# Mutating a minibinder against a Stenomitos frigidus chitinase

The starting design is a 79-residue minibinder that lays its first helix across a largely helical surface of a chitinase from Stenomitos frigidus.

Target sequence, possibly a single domain: MQMAPEANPQQLRQLVPHLNQAMAKFGVNTRLRQAHLLAQIAHESDRFTALEASRSGADYEGRKDLGNTQRGDGVKYKPRGLIQLVGRTNYAAASKALGVDLIHHPQRLADPELAALSAGWFWSTNQLNGDADKDDVRTVTKIVNGGYNGLDDRIQLLQAAKKALGMQSSKAKSQN

Starting binder: EDEDEDEEELERRIFYVLLIFLLLFLFPPDSGANPDDLEVYYLADGGFEIRYRNKVFRFEAGEEFTDELFERFYRELRQ

In silico complex, binder last:
């Protein structure tokens, strides 16, 4: 297995202010909530390197559950953003919620600002703060992934995020 | 809740979390990279240290993260 690609420091620096904006806008405002969001989008975006799916999206053509019922919809509404939003129905919902025309300009969802905002919107719409407050990474994973793909990786990312945010397991040695 | 802590300082620390993720989890799983080896210490002067195994990386308060600083940090982690 070859080593992973080298980091892109300019893209990482671009994402930080947009992630802060999204977290403020959508109520991801405690260290615990932030740790859970960051772990999930880090996993979903290949450590913040993939804002657009590399495949064309043709495999999503005709998917009624995605609302891809018009010719070309699979390619137009392929996965984009930090949460990899896919399908005409989801693009329309995000477009309305964010006040940006993503139906006629779907490529914009890969821009760093909208990639972060759409992740925050998805998080809020699915009420994931509630599961994060319980520190319930399994339930958060199930909602984000639709299953438990990569659960061990997401748990490791969550532990790293908690440490970097200054969260301590308070075994505080109760001194009992 | 954390009224004792500046919201802007906490949000700047999210940049450092992303940097740490990028550097620790870009290596292949069999490289020995492990988030349990990571320690982050926020210092009283506003700076911080990242400790990874036997390496210590100190960042001064207000230090700008240039591409050159990031590349040196990344290169040292790979040693």
């Amino acid at each position: 297995m070859q080593m992973a690609p080298e980091a892109n420091p300019q893209q990482l620096r671009q994402l930080v202010p947009h992630l802060n904006q999204a977290m403020a806008k959508f109520g991801v405002n405690t260290r615990l909530r932030q740790a859970h969001l960051l772990a999930q989008i880090a996993h979903e975006s290949d450590r913040f390197t993939a804002l657009e799916a590399s495949r064309s999206g043709a495999d999503y053509e005709g998917r009624k559950d995605l609302g891809n019922t018009q010719r070309g919809d699979g390619v137009k509404y392929k996965p984009r953003g930090l949460i990899q939003l896919v399908g005409r129905t989801n693009y329309a919902a995000a477009s309305k919620a964010l006040g940006v025309d993503l139906i006629h300009h779907p490529q914009r969802l890969a821009d760093p600002e909208l990639a972060a905002l759409s992740a925050g919107w998805f998080w809020s719409t699915n009420q994931l703060n509630g599961d994060a407050d319980k520190d319930d990474v399994r339930t958060v994973t199930k909602i984000v992934n639709g299953g438990y793909n990569g659960l061990d990786d997401r748990i490791q990312l969550l532990q790293a995020a908690k440490k970097a945010l200054g969260m301590q397991s308070s075994k505080a040695k109760s001194q009992n | 809740e954390d009224e004792d802590e500046d919201e802007e300082e906490l949000e700047r620390r999210i940049f450092y979390v992303l940097l740490i993720f990028l550097l620790l989890f870009l290596f292949p799983p069999d490289s020995g990279a492990n988030p349990d080896d990571l320690e982050v210490y926020y210092l009283a002067d506003g700076g911080f240290e990242i400790r990874y195994r036997n390496k210590v990386f100190r960042f001064e308060a207000g230090e700008e993260f240039t591409d050159e600083l990031f590349e040196r940090f990344y290169r040292e982690l790979r040693q």

On helix 1, binder I14, V17, L18 and F21 cover a nonpolar patch that includes target L12, V16, M23, F48 and A161. On one flank, a binder loop and strand 1 hydrogen-bond to target K163 and A164. On the other, D67 in binder helix 2 forms a salt bridge with target R13.

All structures here are computer models, and all binding effects are predicted from them rather than measured. Mutations always refer to the binder, and each step starts from the current lead, the best design so far.

## Step 1: E5K + I20K

In binder helix 1, E5 has no steady target contact and I20 only grazes target A164. According to the structural model, the pair decreases binding. The variant has no reliable pose, so any explanation is tentative, but a lysine at position 20 may sit poorly beside the nonpolar patch.

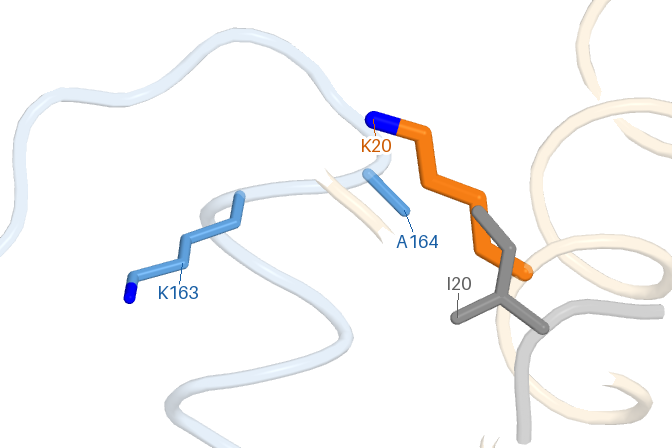
I20K near target K163 and A164, with the old side chain gray, the new one orange and target residues blue. Dashes in these pictures mark polar contacts in a single prediction; some don't hold up in repeat predictions, and the text doesn't count them.

## Step 2: L19E + Y42L

Binder L19, in helix 1, makes no lasting contact, while Y42, on strand 1, hydrogen-bonds to the backbone of target A164. Predicted affinity turns out lower. The model cannot place this variant with confidence. Leucine lacks tyrosine's hydrogen-bonding hydroxyl, though the new charge at position 19 could equally be responsible.

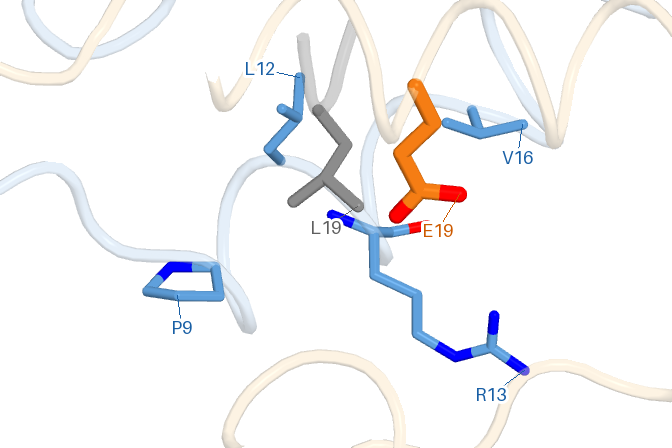
L19E with target P9, L12, R13 and V16.

## Step 3: L10K + L38A

Binder L10, in helix 1, brushes target Q34, and binder L38, on strand 1, makes a backbone hydrogen bond to target K163. With the current lead as the baseline, the mutations lower computed affinity. No dependable pose emerges. Alanine can still make backbone bonds, so lost nonpolar bulk at either site is a plausible cause.

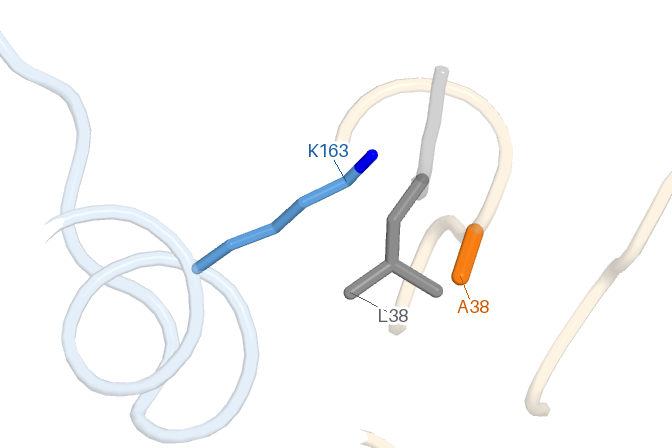
L38A beside target K163.

## Step 4: F25M + L26K + D67S

In binder helix 1, F25 rests against target R47 and L26 has no steady partner. Binder D67 touches target Q10 and pairs with target R13. One would expect this variant to bind more weakly than the current lead. Its placement is uncertain, and the effects of losing a ring, adding a lysine and removing an acid cannot be separated.

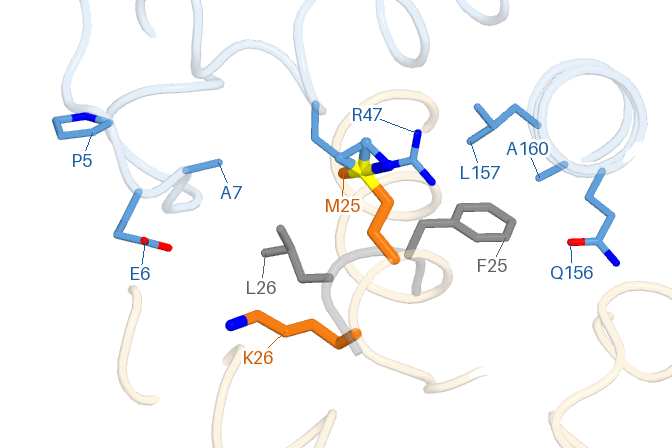
F25M + L26K among target residues including A7, R47 and L157.

## Step 5: D67S + R78F

Both sites lie in binder helix 2, where D67 pairs with target R13 and R78 has no stable contact. In comparison to the current lead, the variant shows a predicted loss of affinity. It too lacks a reliable pose. A second setback involving D67S suggests that the salt bridge matters, although the mutation is not tested alone.

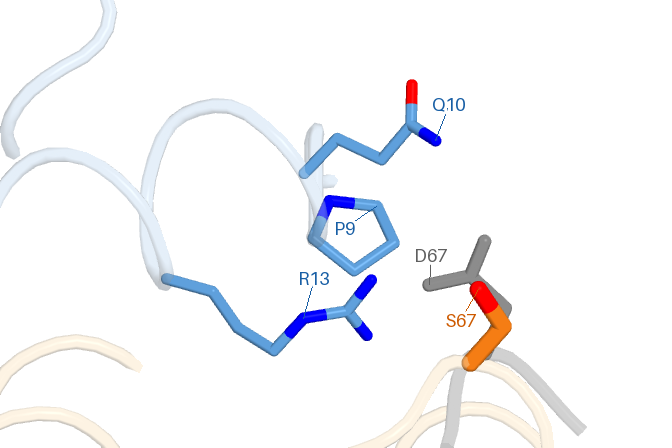
D67S laid onto the earlier design's pose, with target P9, Q10 and R13.

## Step 6: L18M + L19M + D30S

Binder L18 sits against target L12, V16 and F48, while its neighbor L19 and loop residue D30 make no steady contacts. According to the structural model, the combination increases binding, and it becomes the current lead.

Binder M18 keeps the same partners, and M19 and S30 gain none. The pose shifts, however, bringing binder E11 against target P17 and binder I14 against target N20. Flexible methionine may let the helix settle better, but no single mutation can be credited.

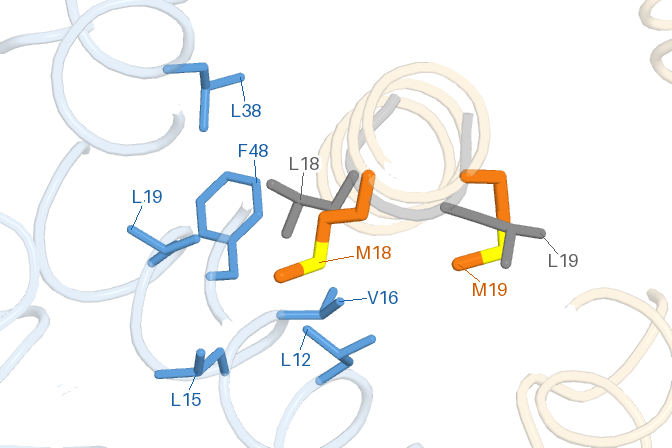
L18M + L19M with target residues including L12, V16 and F48.

## Step 7: D37Q + D67Q

Binder loop residue D37 has no regular partner, whereas D67 still meets target Q10 and R13. Modelled affinity turns out lower. Binder Q67 touches target P9 instead, and the pose shifts, adding some helix 1 contacts but undoing those gained in step 6. Neutral glutamine cannot form the salt bridge, which probably contributes.

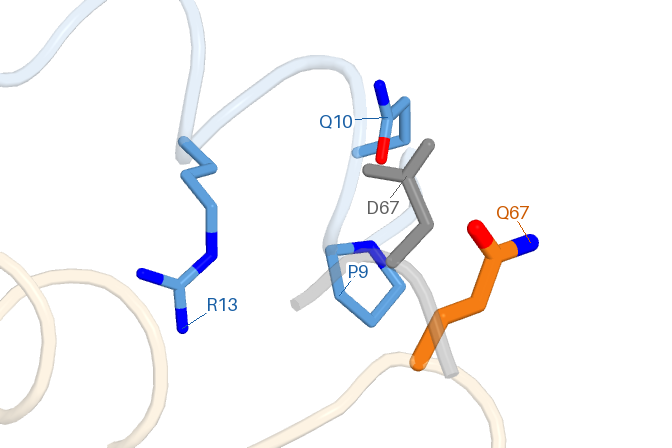
D67Q with target P9, Q10 and R13.

## Step 8: E39M + D67Y

Binder E39, on strand 1, makes no steady contact, and D67 supplies the charge opposite target R13. Against the current lead, the pair sharply lowers predicted affinity. The model finds no convincing pose. Tyrosine removes the charge and adds bulk, consistent with a preference for a small acid here.

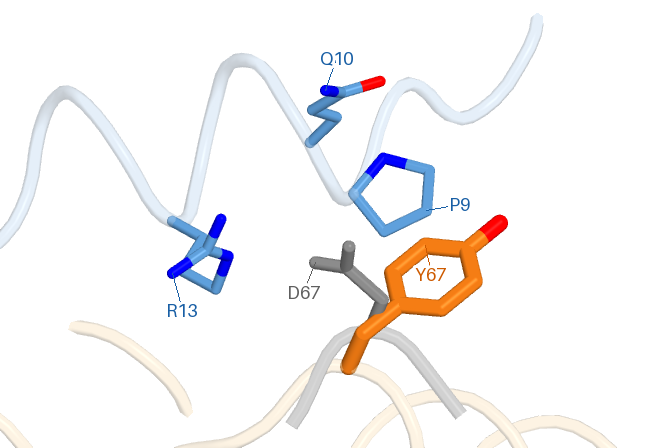
D67Y with target P9, Q10 and R13.

## Step 9: E7Q + F21M + L38Y

In binder helix 1, E7 grazes target N20, and F21 nestles among target L38, A42, F48, L157 and A161. Binder L38 meets target A160 and K163. One would expect this variant to bind far more weakly than the current lead. Its contacts cannot be assigned reliably. Methionine may underfill the aromatic ring's pocket, or tyrosine may crowd the strand's edge.

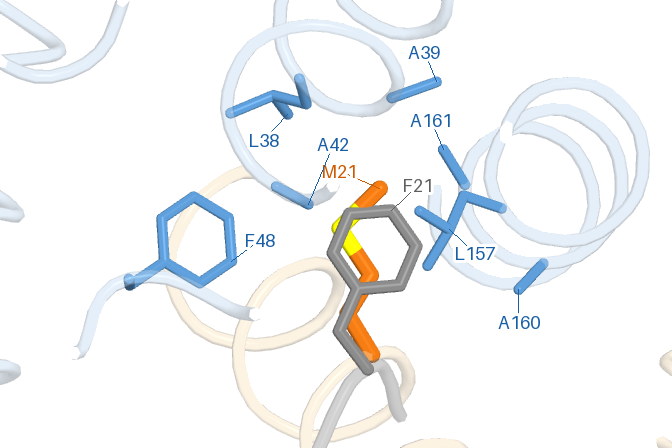
F21M among target residues including L38, A42, F48 and L157.

## Step 10: I14L + F15Y + L22Q

Along binder helix 1, I14 contacts target V16, L19, N20 and M23. Binder F15 just reaches target V16, and L22 now has no steady partner. Compared with the current lead, the variant shows a computed gain in affinity, and all three mutations are carried forward.

In a shifted pose, binder L14 reaches target L38, and Y15 lies against target R13 and V16. Binder Q22 hydrogen-bonds to the backbones of target A7 and R47, while binder E7 gains a backbone bond to target N20. Better nonpolar fit and an amide suited to exposed loop backbone may both help.

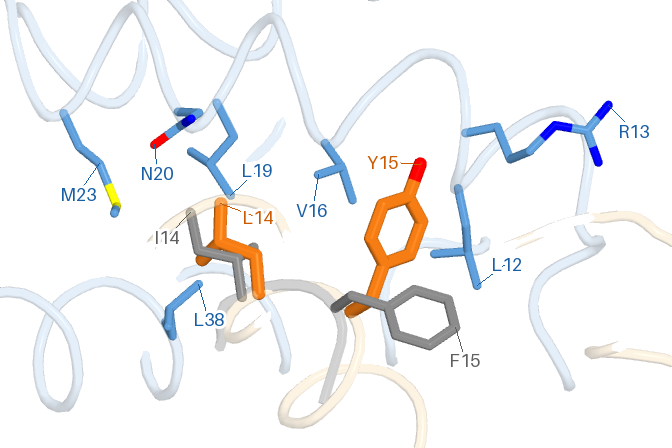
I14L + F15Y with target residues including R13, V16, M23 and L38.

## Step 11: E1L + F48W + E49H

Binder E1, at the chain's start, and E49, on strand 2, lack steady contacts, while binder F48 skims target A164. According to the structural model, the mutations decrease binding. None of the new residues engages the target. Binder E7 loses its bond to target N20, and L10 leaves target N20 and M23, suggesting an indirect effect.

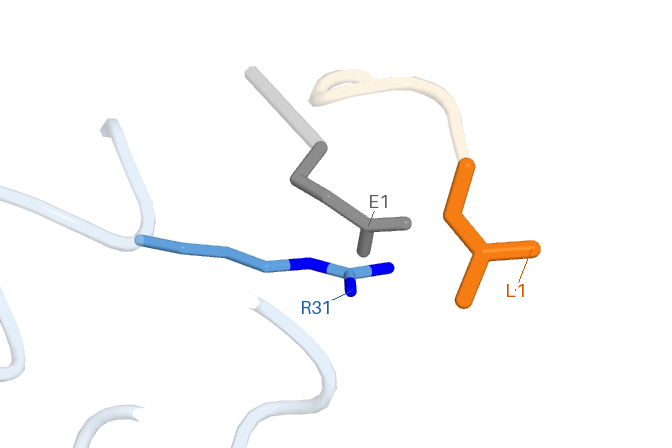
E1L and target R31, with the old binder laid onto the new pose.

## Step 12: R13H + L43A

Binder R13, in helix 1, leans on target L165 but lies near the like-charged target R31. Binder L43, on strand 1, hardly meets target Q175. Predicted affinity turns out much lower. Neither replacement holds a contact, and binder E7 and L10 lose the same interactions as in step 11. Arginine's packing may outweigh its repulsion, or L43 may support the binder's fold.

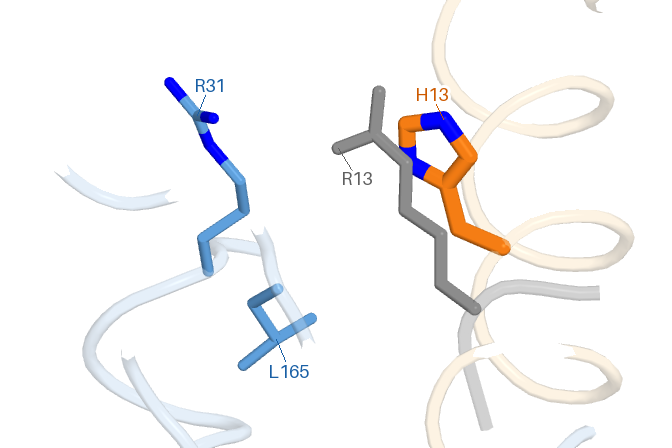
R13H with target R31 and L165.

## Step 13: R13M + L14D + F70M

Binder R13 touches target L165, and L14 lies among target V16, N20, M23 and L38. Binder F70, in helix 2, covers target P9 and L12. Relative to the current lead, the mutations greatly lower modelled affinity. No trustworthy pose results. Burying aspartate in a mostly nonpolar site is a likely cost, though the other changes may add to it.

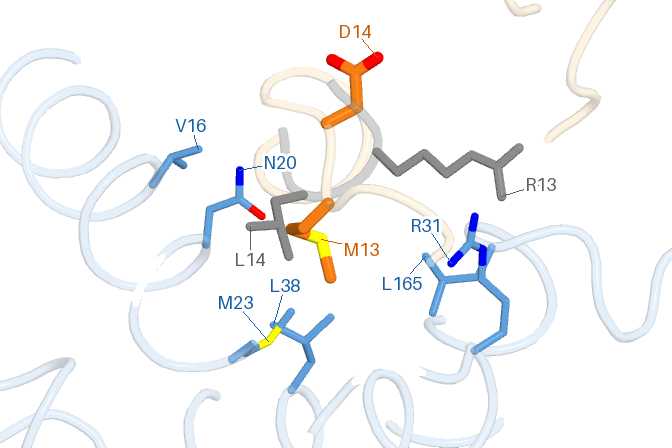
L14D + R13M laid onto the earlier design's pose, with target residues including M23, R31, L38 and L165.

## Step 14: D2E + F48Y

Binder D2, early in helix 1, has no steady contact in the current lead, and binder F48 only brushes target A164. One would expect this variant to bind more tightly, and it becomes the current lead.

Binder E2 remains unengaged, but Y48 hydrogen-bonds to the backbone of target A164. Binder F21 also gains target A39 and binder Y74 reaches target A7, while L10 and Y42 give up some packing. The hydroxyl, absent from both phenylalanine and tryptophan, is the likeliest explanation, although D2E is not ruled out.

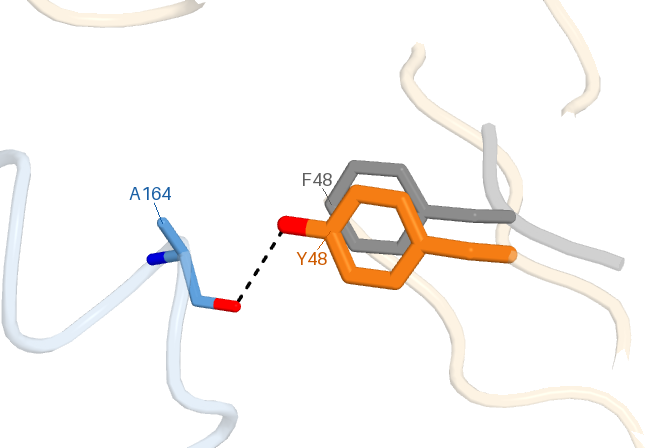
F48Y beside target A164.

## Step 15: E7D + I20F + F65Y

Binder E7 and loop residue F65 make backbone hydrogen bonds to target N20 and R13, respectively, and I20 now rests on target A164. In comparison to the current lead, the variant shows a large predicted loss of affinity.

Binder D7 keeps its bond, Y65 trades its bond for packing, and F20 has no steady contact. Despite new contacts elsewhere, binder L14 loses target V16 and L19, and F21 loses target A39. The larger side chains may unseat the central helix.

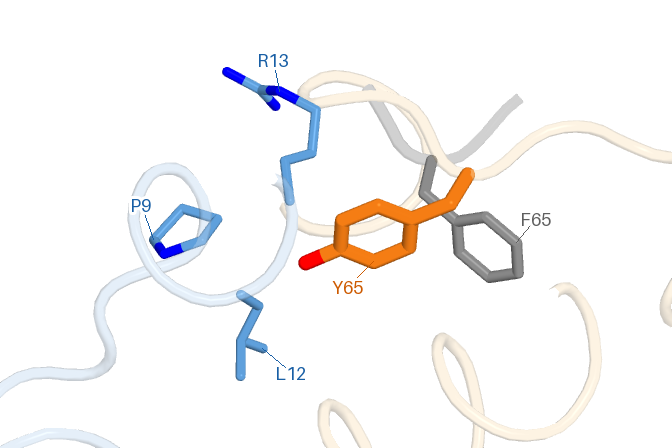
F65Y with target P9, L12 and R13.

## Step 16: R13Q + P35Q + D67Y

Binder R13 meets target L165, and D67 pairs with target R13. Binder loop residue P35 lies against target Q156, Q159 and A160 and makes a backbone bond to target K163. Computed affinity turns out far lower. The pose is unresolved, but losing both proline's rigidity and the salt bridge could loosen both flanks.

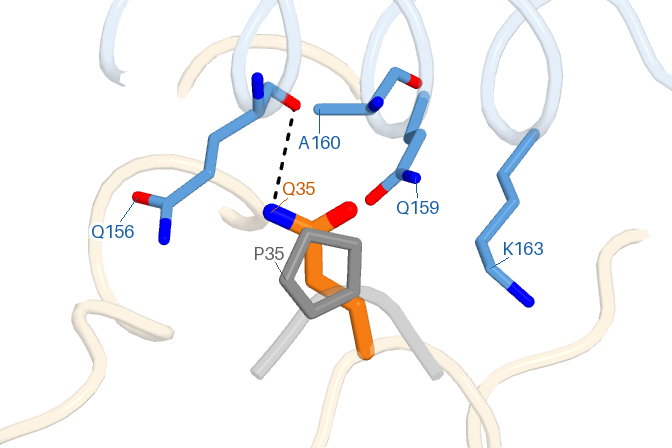
P35Q with target Q156, Q159, A160 and K163.

## What the target wants from a binder

The best design is the lead from step 14, carrying D2E + I14L + F15Y + L18M + L19M + L22Q + D30S + F48Y. It is predicted to bind far better than the start, with a confidently modelled interface.

Final binder: EEEDEDEEELERRLYYVMMIFQLLFLFPPSSGANPDDLEVYYLADGGYEIRYRNKVFRFEAGEEFTDELFERFYRELRQ

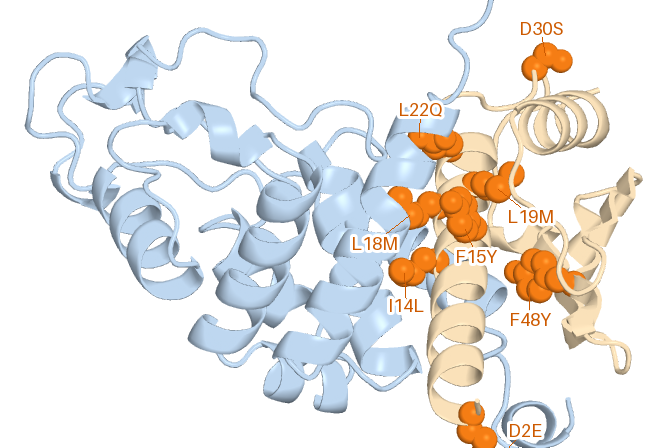
The final complex, with the target pale blue, the binder pale orange and side chains that differ from the start as orange spheres.

The predictions favor a nonpolar face on binder helix 1: leucine at 14, valine at 17, methionine at 18 and an aromatic ring at 21, bordered by Y15, I20 and F25. Around it, they favor polar groups that reach the target's backbone, with binder Q22 at target R47 and binder Y42 and Y48 at target A164. Binder P35 and L38 hold the flank at target K163, while an acid at binder 67 pairs with target R13.

Because mutations always come in groups, each preference is an inference. With that caution, the predictions favor keeping binder R13, and they argue against new charges at binder positions 14, 19 and 20, a bulky ring at 20 or 38, and removing either the ring at 21 or the negative charge at 67.